# Variants of a nanobody against arsenate reductase from *Flammeovirga*

The target was arsenate reductase from *Flammeovirga*, and the binder was a nanobody. Nothing here was tested at the bench: every structure, contact and change in binding described below is a computed prediction. Residues are numbered sequentially along each chain.

Target sequence: MTLSDENPMKTVFIYDSTSTSQVVLLAEVKTKTKVKTVVLNHSNLTVKLLNELVRKMQSGAACMLINENSPWYRCFSNDINEMSESVLIQTLTEYPSLLKTPIVVHEDEVLIDPTIEHIFDVYEDMYV

Starting binder sequence: EVQLVESGGGLVQAGGSLRLSCVASGINISKSPLAWYRQPPGNERDWVATIMGTKTAYADSVKGRFTVSRDNAKNTLYLQMNSLEPEDTATYYCWDDRHRIWGQGTLVTVSS

Predicted complex (target, then binder):
Amino acid sequence: MTLSDENPMKTVFIYDSTSTSQVVLLAEVKTKTKVKTVVLNHSNLTVKLLNELVRKMQSGAACMLINENSPWYRCFSNDINEMSESVLIQTLTEYPSLLKTPIVVHEDEVLIDPTIEHIFDVYEDMYV
Amino acid sequence: EVQLVESGGGLVQAGGSLRLSCVASGINISKSPLAWYRQPPGNERDWVATIMGTKTAYADSVKGRFTVSRDNAKNTLYLQMNSLEPEDTATYYCWDDRHRIWGQGTLVTVSS
Repeated sequence: MTLSDENPMKTVFIYDSTSTSQVVLLAEVKTKTKVKTVVLNHSNLTVKLLNELVRKMQSGAACMLINENSPWYRCFSNDINEMSESVLIQTLTEYPSLLKTPIVVHEDEVLIDPTIEHIFDVYEDMYV
Repeated sequence: EVQLVESGGGLVQAGGSLRLSCVASGINISKSPLAWYRQPPGNERDWVATIMGTKTAYADSVKGRFTVSRDNAKNTLYLQMNSLEPEDTATYYCWDDRHRIWGQGTLVTVSS
């Protein structure tokens, strides 16, 4: 799964389908614009996808993708601080629940855990 | 057909112990990150403990009293609960993060 190529909607919504709040947010976004969805799981979260995300982020740092509030993070907390960028990316592919979600990608803008207002303010051309 | 079934709950006096089991059927949990959650009466579901490979983690409120473990040959996740307090009263749920499924829950009541 990648962020680019073959996405005619130009907007990607990466989310945890077991989270009610994220499902509600996705539904709200879909009422205003067309989006390609990526459900958080082991097969969708690839090294290529994560590298594309990091490259598009202003920070350029994979550590900004880590959900430090996750119970899964508590198993890794000291280890994560010592991981190289490439090891951290690989770790996220193995344990997708470490990823902050939702993530909204439109062209070269990446929003991590945004509000609905922020999504529409940044992406004014999302109207169909 | 695919399910997680918790058992071992019941009524226990404060200071007592219980061992909860979560048996998986229709899936193999040996490679799964697994967790226990609990939902106290009238409250949201709270994280209790996680096991990932050989690594474990615990909520601060249960650390030192609860132990999570698993037996891959029996496809079963366990929670050993010692020194139980009335605040531990809740329905306990197991969660398989790889397969993204919840168990049905088992009620634990700790009387003072």

## CDR2 and CDR1 around the target's Arg74

The first variant carried A57D in CDR2. In the starting design, Ala57 lay against the target's Arg74. For the binder carrying A57D, the association with the target was predicted to be on par with the running best, so the starting design was kept. Asp57 formed a salt bridge with the target's Arg74, but the backbone hydrogen bond from the binder's Tyr58 to that arginine was lost, as was the packing of Thr50 and Lys55 against the target's Cys75. The new charge pairing was probably offset by these losses.

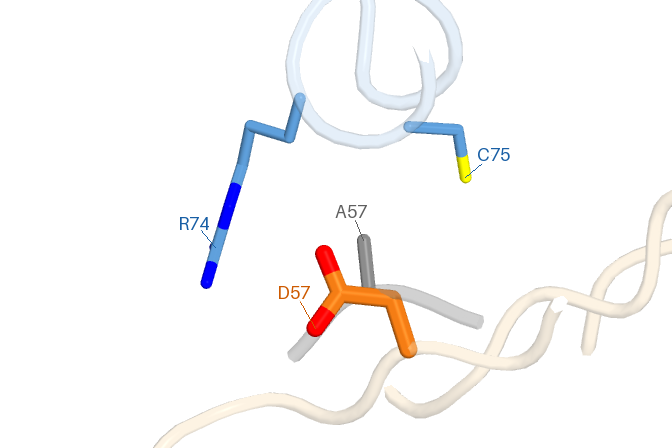
Close-up of A57D, with the old side chain in gray, the new one in orange and the target's Arg74 and Cys75 in blue. These views use one predicted model apiece and draw its polar contacts as dashes; a bond that most other predictions lack is treated as absent in the text.

The next variant carried S32R in CDR1, where Ser32 had no lasting contact with the target. S32R was predicted to render the binder less potent at binding the target, and the starting design was retained. Arg32 made no lasting contact either. Elsewhere, the binder's Trp95 no longer packed against the target's Trp72, although Asp97 and Arg98 gained hydrogen bonds to the target's Ser97 and His42. With gains and losses both present, the contacts do not clearly explain the result.

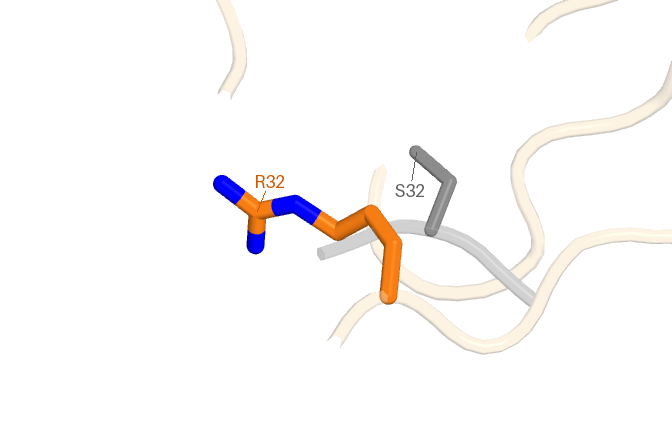
Close-up of S32R, with no target residue near enough to be drawn.

The mutation A59D returned to the end of CDR2, where Ala59 only grazed the target's Arg74. If the binder underwent A59D, its complex with the target was expected to form as readily as that of the running best, and the starting design still stood. Asp59 also did no more than graze Arg74, and the binder's Lys63 no longer sat close to that like-charged residue. The added negative charge formed no salt bridge with the arginine, which may be why it brought no predicted benefit.

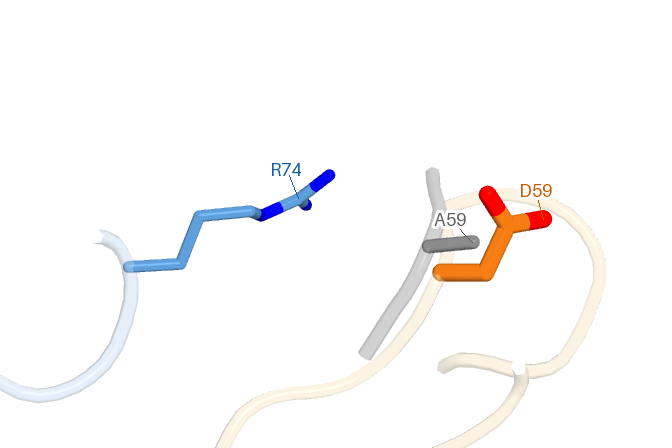
Close-up of A59D beside the target's Arg74.

Two CDR2 mutations were then combined, T56S and Y58L. Thr56 had only slight contact with the target's Cys75, while Tyr58 gave a hydrogen bond to the target's Arg74 through its backbone. Following T56S and Y58L, the target was predicted to be bound as well as by the running best, and the pair was not carried forward. Ser56 touched Cys75 just as lightly, and Leu58 kept the backbone hydrogen bond. Since that bond does not involve the side chain, it plausibly tolerated the change from tyrosine to leucine.

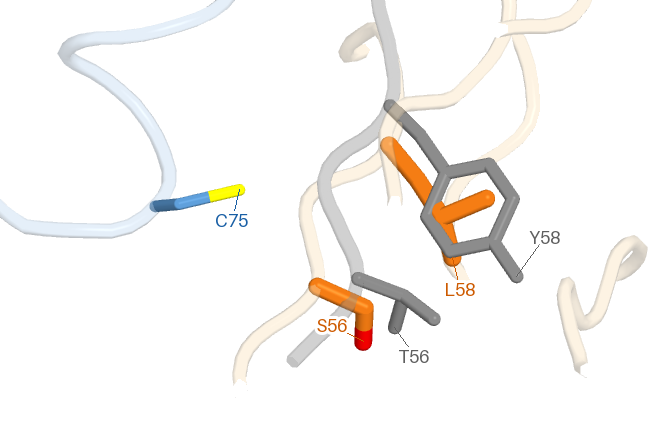
Close-up of T56S and Y58L, with the target's Cys75 drawn.

## The middle of CDR2 and CDR3 around the target's Trp72

The mutation M52P lay in the middle of CDR2, where Met52 was in contact with the target's Trp72, Cys75, Phe76 and Tyr95. Modeling suggested that, upon M52P, the binder gained affinity for the target, and Pro52 became part of the running best. The proline still lay against Trp72, Phe76 and Tyr95, though not Cys75. In CDR3, the binder's Trp95 now met the target's Thr18, and Asp97 hydrogen-bonded to the target's Trp72 and to the backbone of its Ser97. Packing by Ala35, Thr50 and Lys55 was reduced. A compact, nonpolar proline appears to suit this aromatic surface, but the contacts alone do not show why it surpassed methionine.

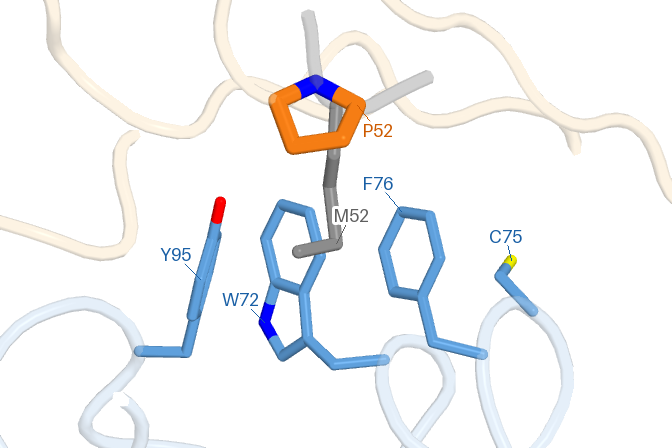
Close-up of M52P, with the target's Trp72, Cys75, Phe76 and Tyr95 drawn.

The mutation D97P changed a CDR3 residue that hydrogen-bonded to the target's Trp72 and Ser97, including the backbone of Ser97, and packed against both. For the binder carrying D97P, the association with the target was predicted to be strongly disfavored relative to the running best, which stayed unchanged. The modelled complex no longer settled into a reliable arrangement, so no new contacts can be described. Proline's side chain has no polar group with which to replace the hydrogen bonds of aspartate, a likely reason for the loss.

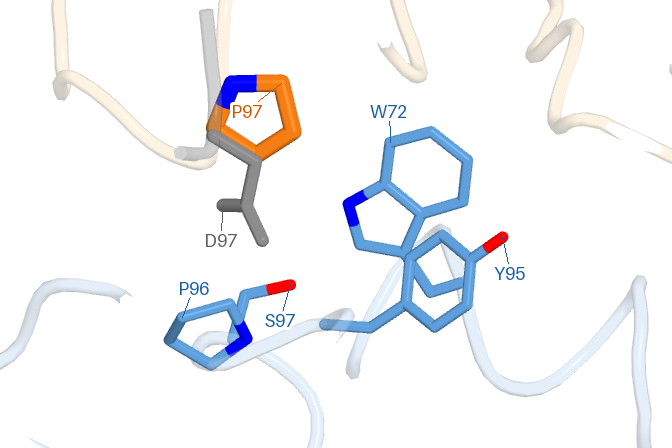
Close-up of D97P, with the target's Trp72, Tyr95, Pro96 and Ser97 drawn.

In CDR2, K55R replaced a lysine that formed a salt bridge with the target's Asp79. K55R was predicted to render the binder neither more nor less potent at binding the target, and Lys55 was kept. Arg55 preserved the salt bridge, hydrogen-bonded to the backbone of the target's Cys75 and packed against Cys75 and Phe76. The binder's Tyr58 and Asp60 also regained contacts with the target's Arg74. Why these additions brought no predicted gain is not evident from the contacts.

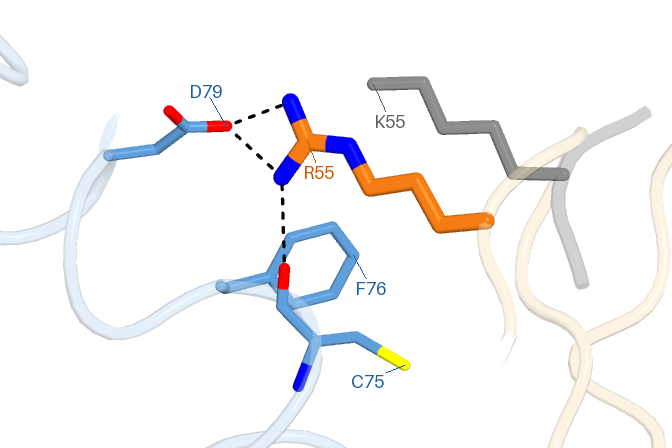
Close-up of K55R, with the target's Cys75, Phe76 and Asp79 drawn.

A double variant in CDR3 carried D97V and R100W. Asp97 held the hydrogen bonds to the target's Trp72 and Ser97 described above. Arg100 formed a salt bridge with the target's Asp16, hydrogen-bonded to Ser97 and lay against Leu40, Asn41 and Pro96. If the binder underwent both mutations, its complex with the target was expected to form far less readily, and neither was adopted. No dependable pose was obtained. Valine, like proline, cannot supply aspartate's polar contacts, but the pair does not reveal how much of the loss came from either mutation.

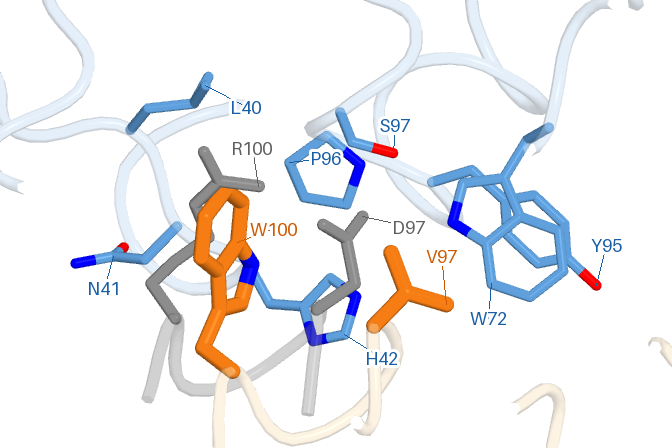
Close-up of D97V and R100W, with the target's Leu40, Asn41, His42, Trp72, Tyr95, Pro96 and Ser97 drawn.

## CDR3 and CDR1 between the target's Thr18 and Tyr95

The mutation W95Y exchanged one aromatic residue for another at the start of CDR3, where Trp95 packed against the target's Thr18. Following W95Y, the target was predicted to be bound worse than by the running best, and Trp95 was retained. Tyr95 of the binder lost the contact with Thr18 and only brushed the target's Ser97, while the binder's Arg100 no longer lay against the target's Leu40. The smaller ring system probably covered less of this surface.

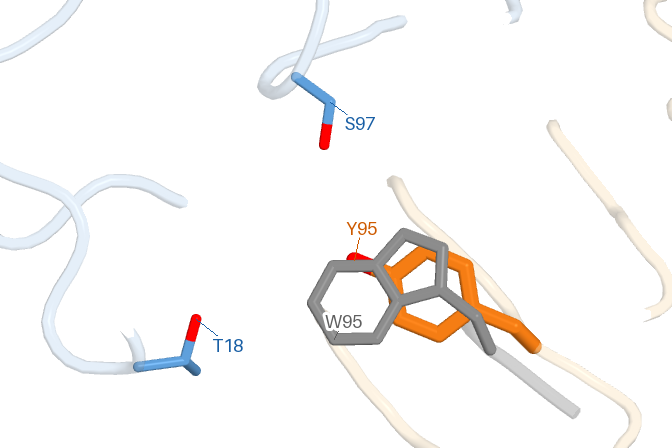
Close-up of W95Y, with the target's Thr18 and Ser97 drawn.

In CDR1, P33W replaced a proline that lay against the target's Trp72 and Tyr95. Modeling suggested that, upon P33W, the binder lost much of its affinity for the target, and Pro33 was kept. The binder's placement on the target became unreliable. Tryptophan is much larger than proline, and there was probably too little room for it between the two chains.

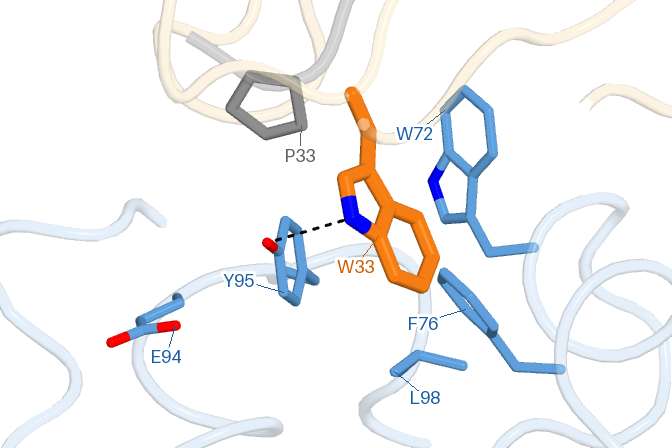
Close-up of P33W, with the target's Trp72, Phe76, Glu94, Tyr95 and Leu98 drawn.

The mutations N28T, in CDR1, and D97E, in CDR3, were introduced together. Asn28 had no lasting contact with the target, whereas Asp97 kept its hydrogen bonds to the target's Trp72 and Ser97. For the binder carrying both mutations, the association with the target was predicted to be favored over the running best, and both were carried forward. Thr28 remained without lasting contact. Glu97 preserved the hydrogen bonds of aspartate and also packed against the target's Tyr95 and Pro96. The longer acidic side chain may have helped through this added contact, but the two mutations were never separated.

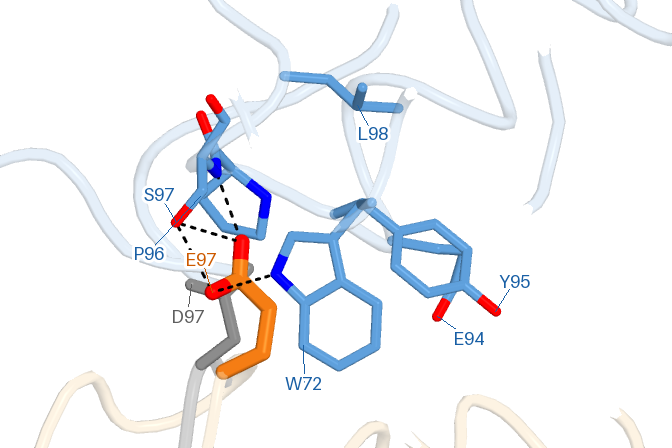
Close-up of D97E, with the target's Trp72, Glu94, Tyr95, Pro96, Ser97 and Leu98 drawn.

## The tip of CDR3 near the target's His42 and Asp16

The mutation R98Y concerned a CDR3 residue with several roles. Arg98 shared a backbone-to-backbone hydrogen bond with the target's His42, also contacted that residue through its side chain, and formed a salt bridge with the target's Glu94. R98Y was predicted to render the binder neither more nor less potent at binding the target, and Arg98 stayed. Tyr98 kept the backbone pairing, packed against His42 and Glu94, and hydrogen-bonded to Glu94. That polar contact may have compensated for the lost charge pairing.

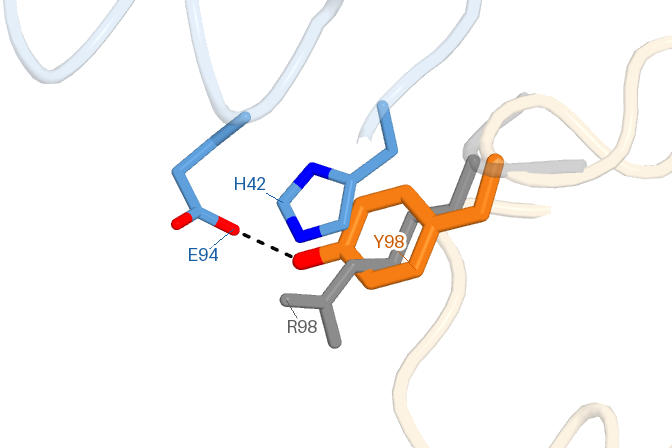
Close-up of R98Y, with the target's His42 and Glu94 drawn.

Next came R100L. In the running best, Arg100 formed a salt bridge with the target's Asp16, hydrogen-bonded to Ser97 and to the backbone of Leu40, and lay against Leu40 and Asn41. If the binder underwent R100L, its complex with the target was expected to form far less readily, and Arg100 was retained. Leu100 packed against the target's Leu40, Asn41 and Pro96 but made none of the polar contacts. Leucine is both uncharged and shorter than arginine, and this variant alone could not show which difference mattered.

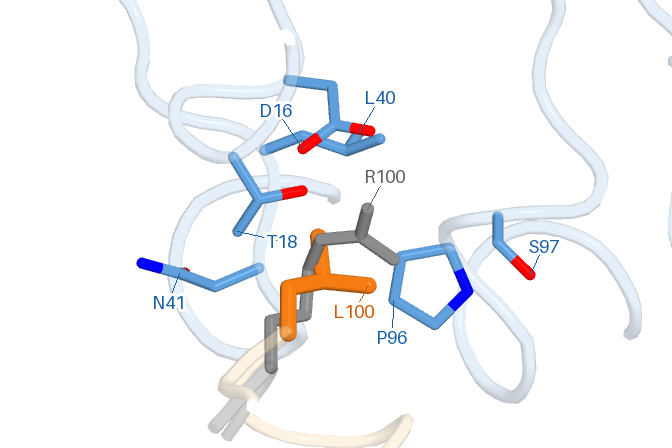
Close-up of R100L, with the target's Asp16, Thr18, Leu40, Asn41, Pro96 and Ser97 drawn.

The mutation E97I replaced the glutamate that hydrogen-bonded to the target's Trp72 and Ser97 and packed against Trp72, Tyr95, Pro96 and Ser97. Following E97I, the target was predicted to be bound far worse than by the running best, and Glu97 was kept. The model gave no trustworthy position for the variant. Isoleucine is bulky enough to fill space but has no polar group, so the loss was probably tied to the missing hydrogen bonds.

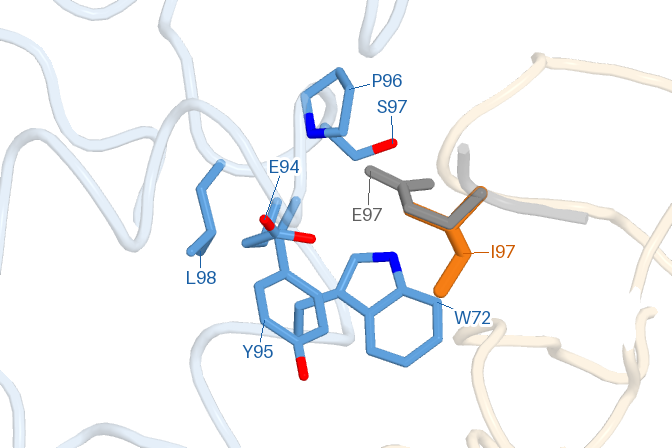
Close-up of E97I, laid onto the pose of the earlier design, with the target's Trp72, Glu94, Tyr95, Pro96, Ser97 and Leu98 drawn.

At position 100, R100M was then tried against the same arginine, with its salt bridge to the target's Asp16 and its hydrogen bonds to Leu40 and Ser97. Modeling suggested that, upon R100M, the binder gained affinity for the target, and Met100 entered the running best. Met100 gave up the polar contacts but packed against the target's Leu40, Asn41, Pro96 and Ser97, and the binder's Trp102 now met the target's Thr18. A long, nonpolar side chain seems to suit this surface, so lost charge alone is unlikely to explain the poor result with leucine.

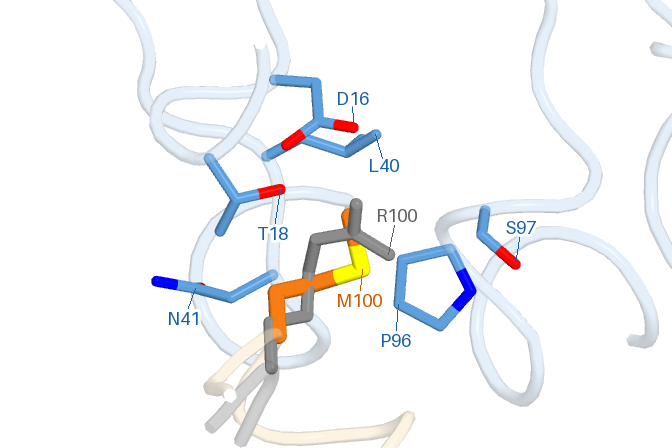
Close-up of R100M, with the target's Asp16, Thr18, Leu40, Asn41, Pro96 and Ser97 drawn.

The following variant combined H99Y with M100R. His99 only skimmed the target's Asn41, while Met100 made the packing contacts just described. For the binder carrying both mutations, the association with the target was predicted to be disfavored relative to the running best, which was left as it was. Tyr99 packed against the target's His42, and Arg100 recovered its salt bridge with Asp16 and its hydrogen bonds. However, the binder's Arg98 lost its salt bridge with Glu94, and Trp102 left Thr18. M100R simply reversed the preceding gain, which makes it a likely contributor; the share of H99Y remains unknown.

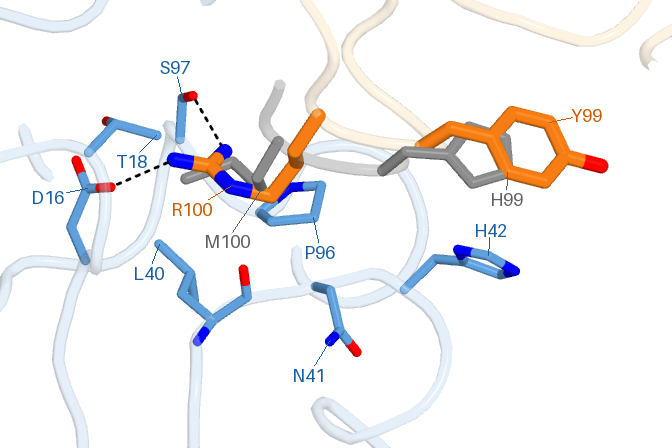
Close-up of H99Y and M100R, with the target's Asp16, Thr18, Leu40, Asn41, His42, Pro96 and Ser97 drawn.

## CDR2 beside the target's Tyr95 and Cys75

The mutation G53K placed a long, charged side chain in CDR2, where Gly53 made only marginal contact with the target's Tyr95. G53K was predicted to render the binder neither more nor less potent at binding the target, and Gly53 was kept. Lys53 touched Tyr95 just as lightly, which fits the absence of a clear effect.

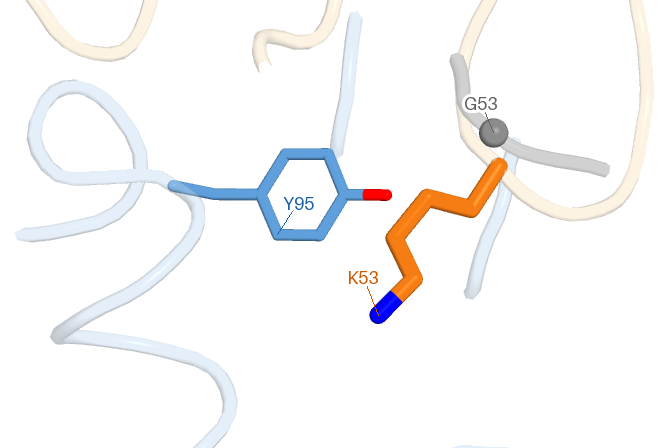
Close-up of G53K beside the target's Tyr95.

The mutation K55R was examined again, now in the running best with Pro52, Thr28, Glu97 and Met100. In this setting, Lys55 had no lasting contact with the target. If the binder underwent K55R, its complex with the target was expected to form as readily as before, and Lys55 remained. Arg55 hydrogen-bonded to the backbone of the target's Cys75, but this single polar contact, probably at the margin of the interface, brought no clear predicted advantage.

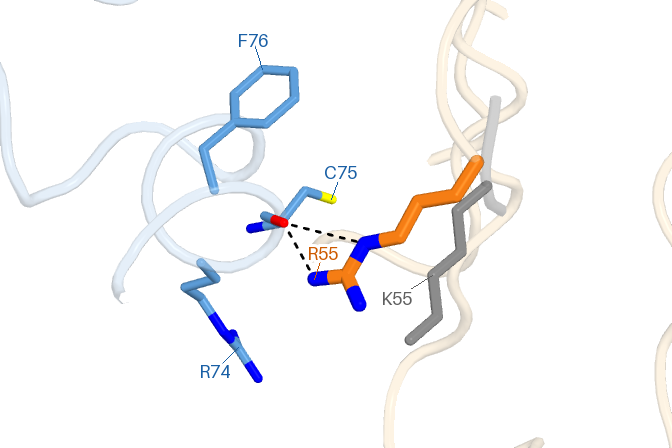
Close-up of K55R in the later design, with the target's Arg74, Cys75 and Phe76 drawn.

## The final design

The overall best design carried N28T, M52P, D97E and R100M, and was predicted to bind far better than the starting design.

Final binder sequence: EVQLVESGGGLVQAGGSLRLSCVASGITISKSPLAWYRQPPGNERDWVATIPGTKTAYADSVKGRFTVSRDNAKNTLYLQMNSLEPEDTATYYCWDERHMIWGQGTLVTVSS

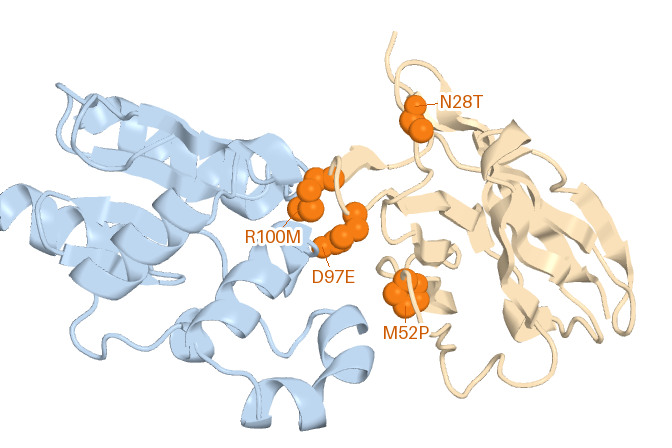
The whole final complex, with the target in pale blue, the binder in pale orange and the side chains that differ from the start as orange spheres.

## What this target wants from a binder

The predictions favor a compact, nonpolar surface against the target's Trp72 and Tyr95. Pro33 and Pro52 supplied it, and tryptophan at position 33 should be avoided. Position 97 calls for an acidic side chain that can hydrogen-bond to the target's Trp72 and Ser97. Proline and isoleucine there were strongly disfavored, as was valine when combined with R100W. Glutamate appeared in a better variant than aspartate, though alongside N28T.

Position 100 favors a long, flexible, nonpolar side chain against the target's Leu40, Asn41, Pro96 and Ser97. Methionine was preferred to arginine despite losing the salt bridge with Asp16, whereas leucine was strongly disfavored. At position 95, tryptophan was preferred to tyrosine. Position 98 accepted either arginine or tyrosine, both of which made contact with the target's His42 and Glu94.

Around the rim, the changes tried at positions 53, 55, 57 and 59, and the pair at 56 and 58, had no clear predicted effect, even where they added a salt bridge or hydrogen bond. Arginine at position 32 is best avoided, although the contacts do not show why. Overall, the predictions favor securing the fit around Trp72 and the polar contacts of position 97 before adding charge at the edge.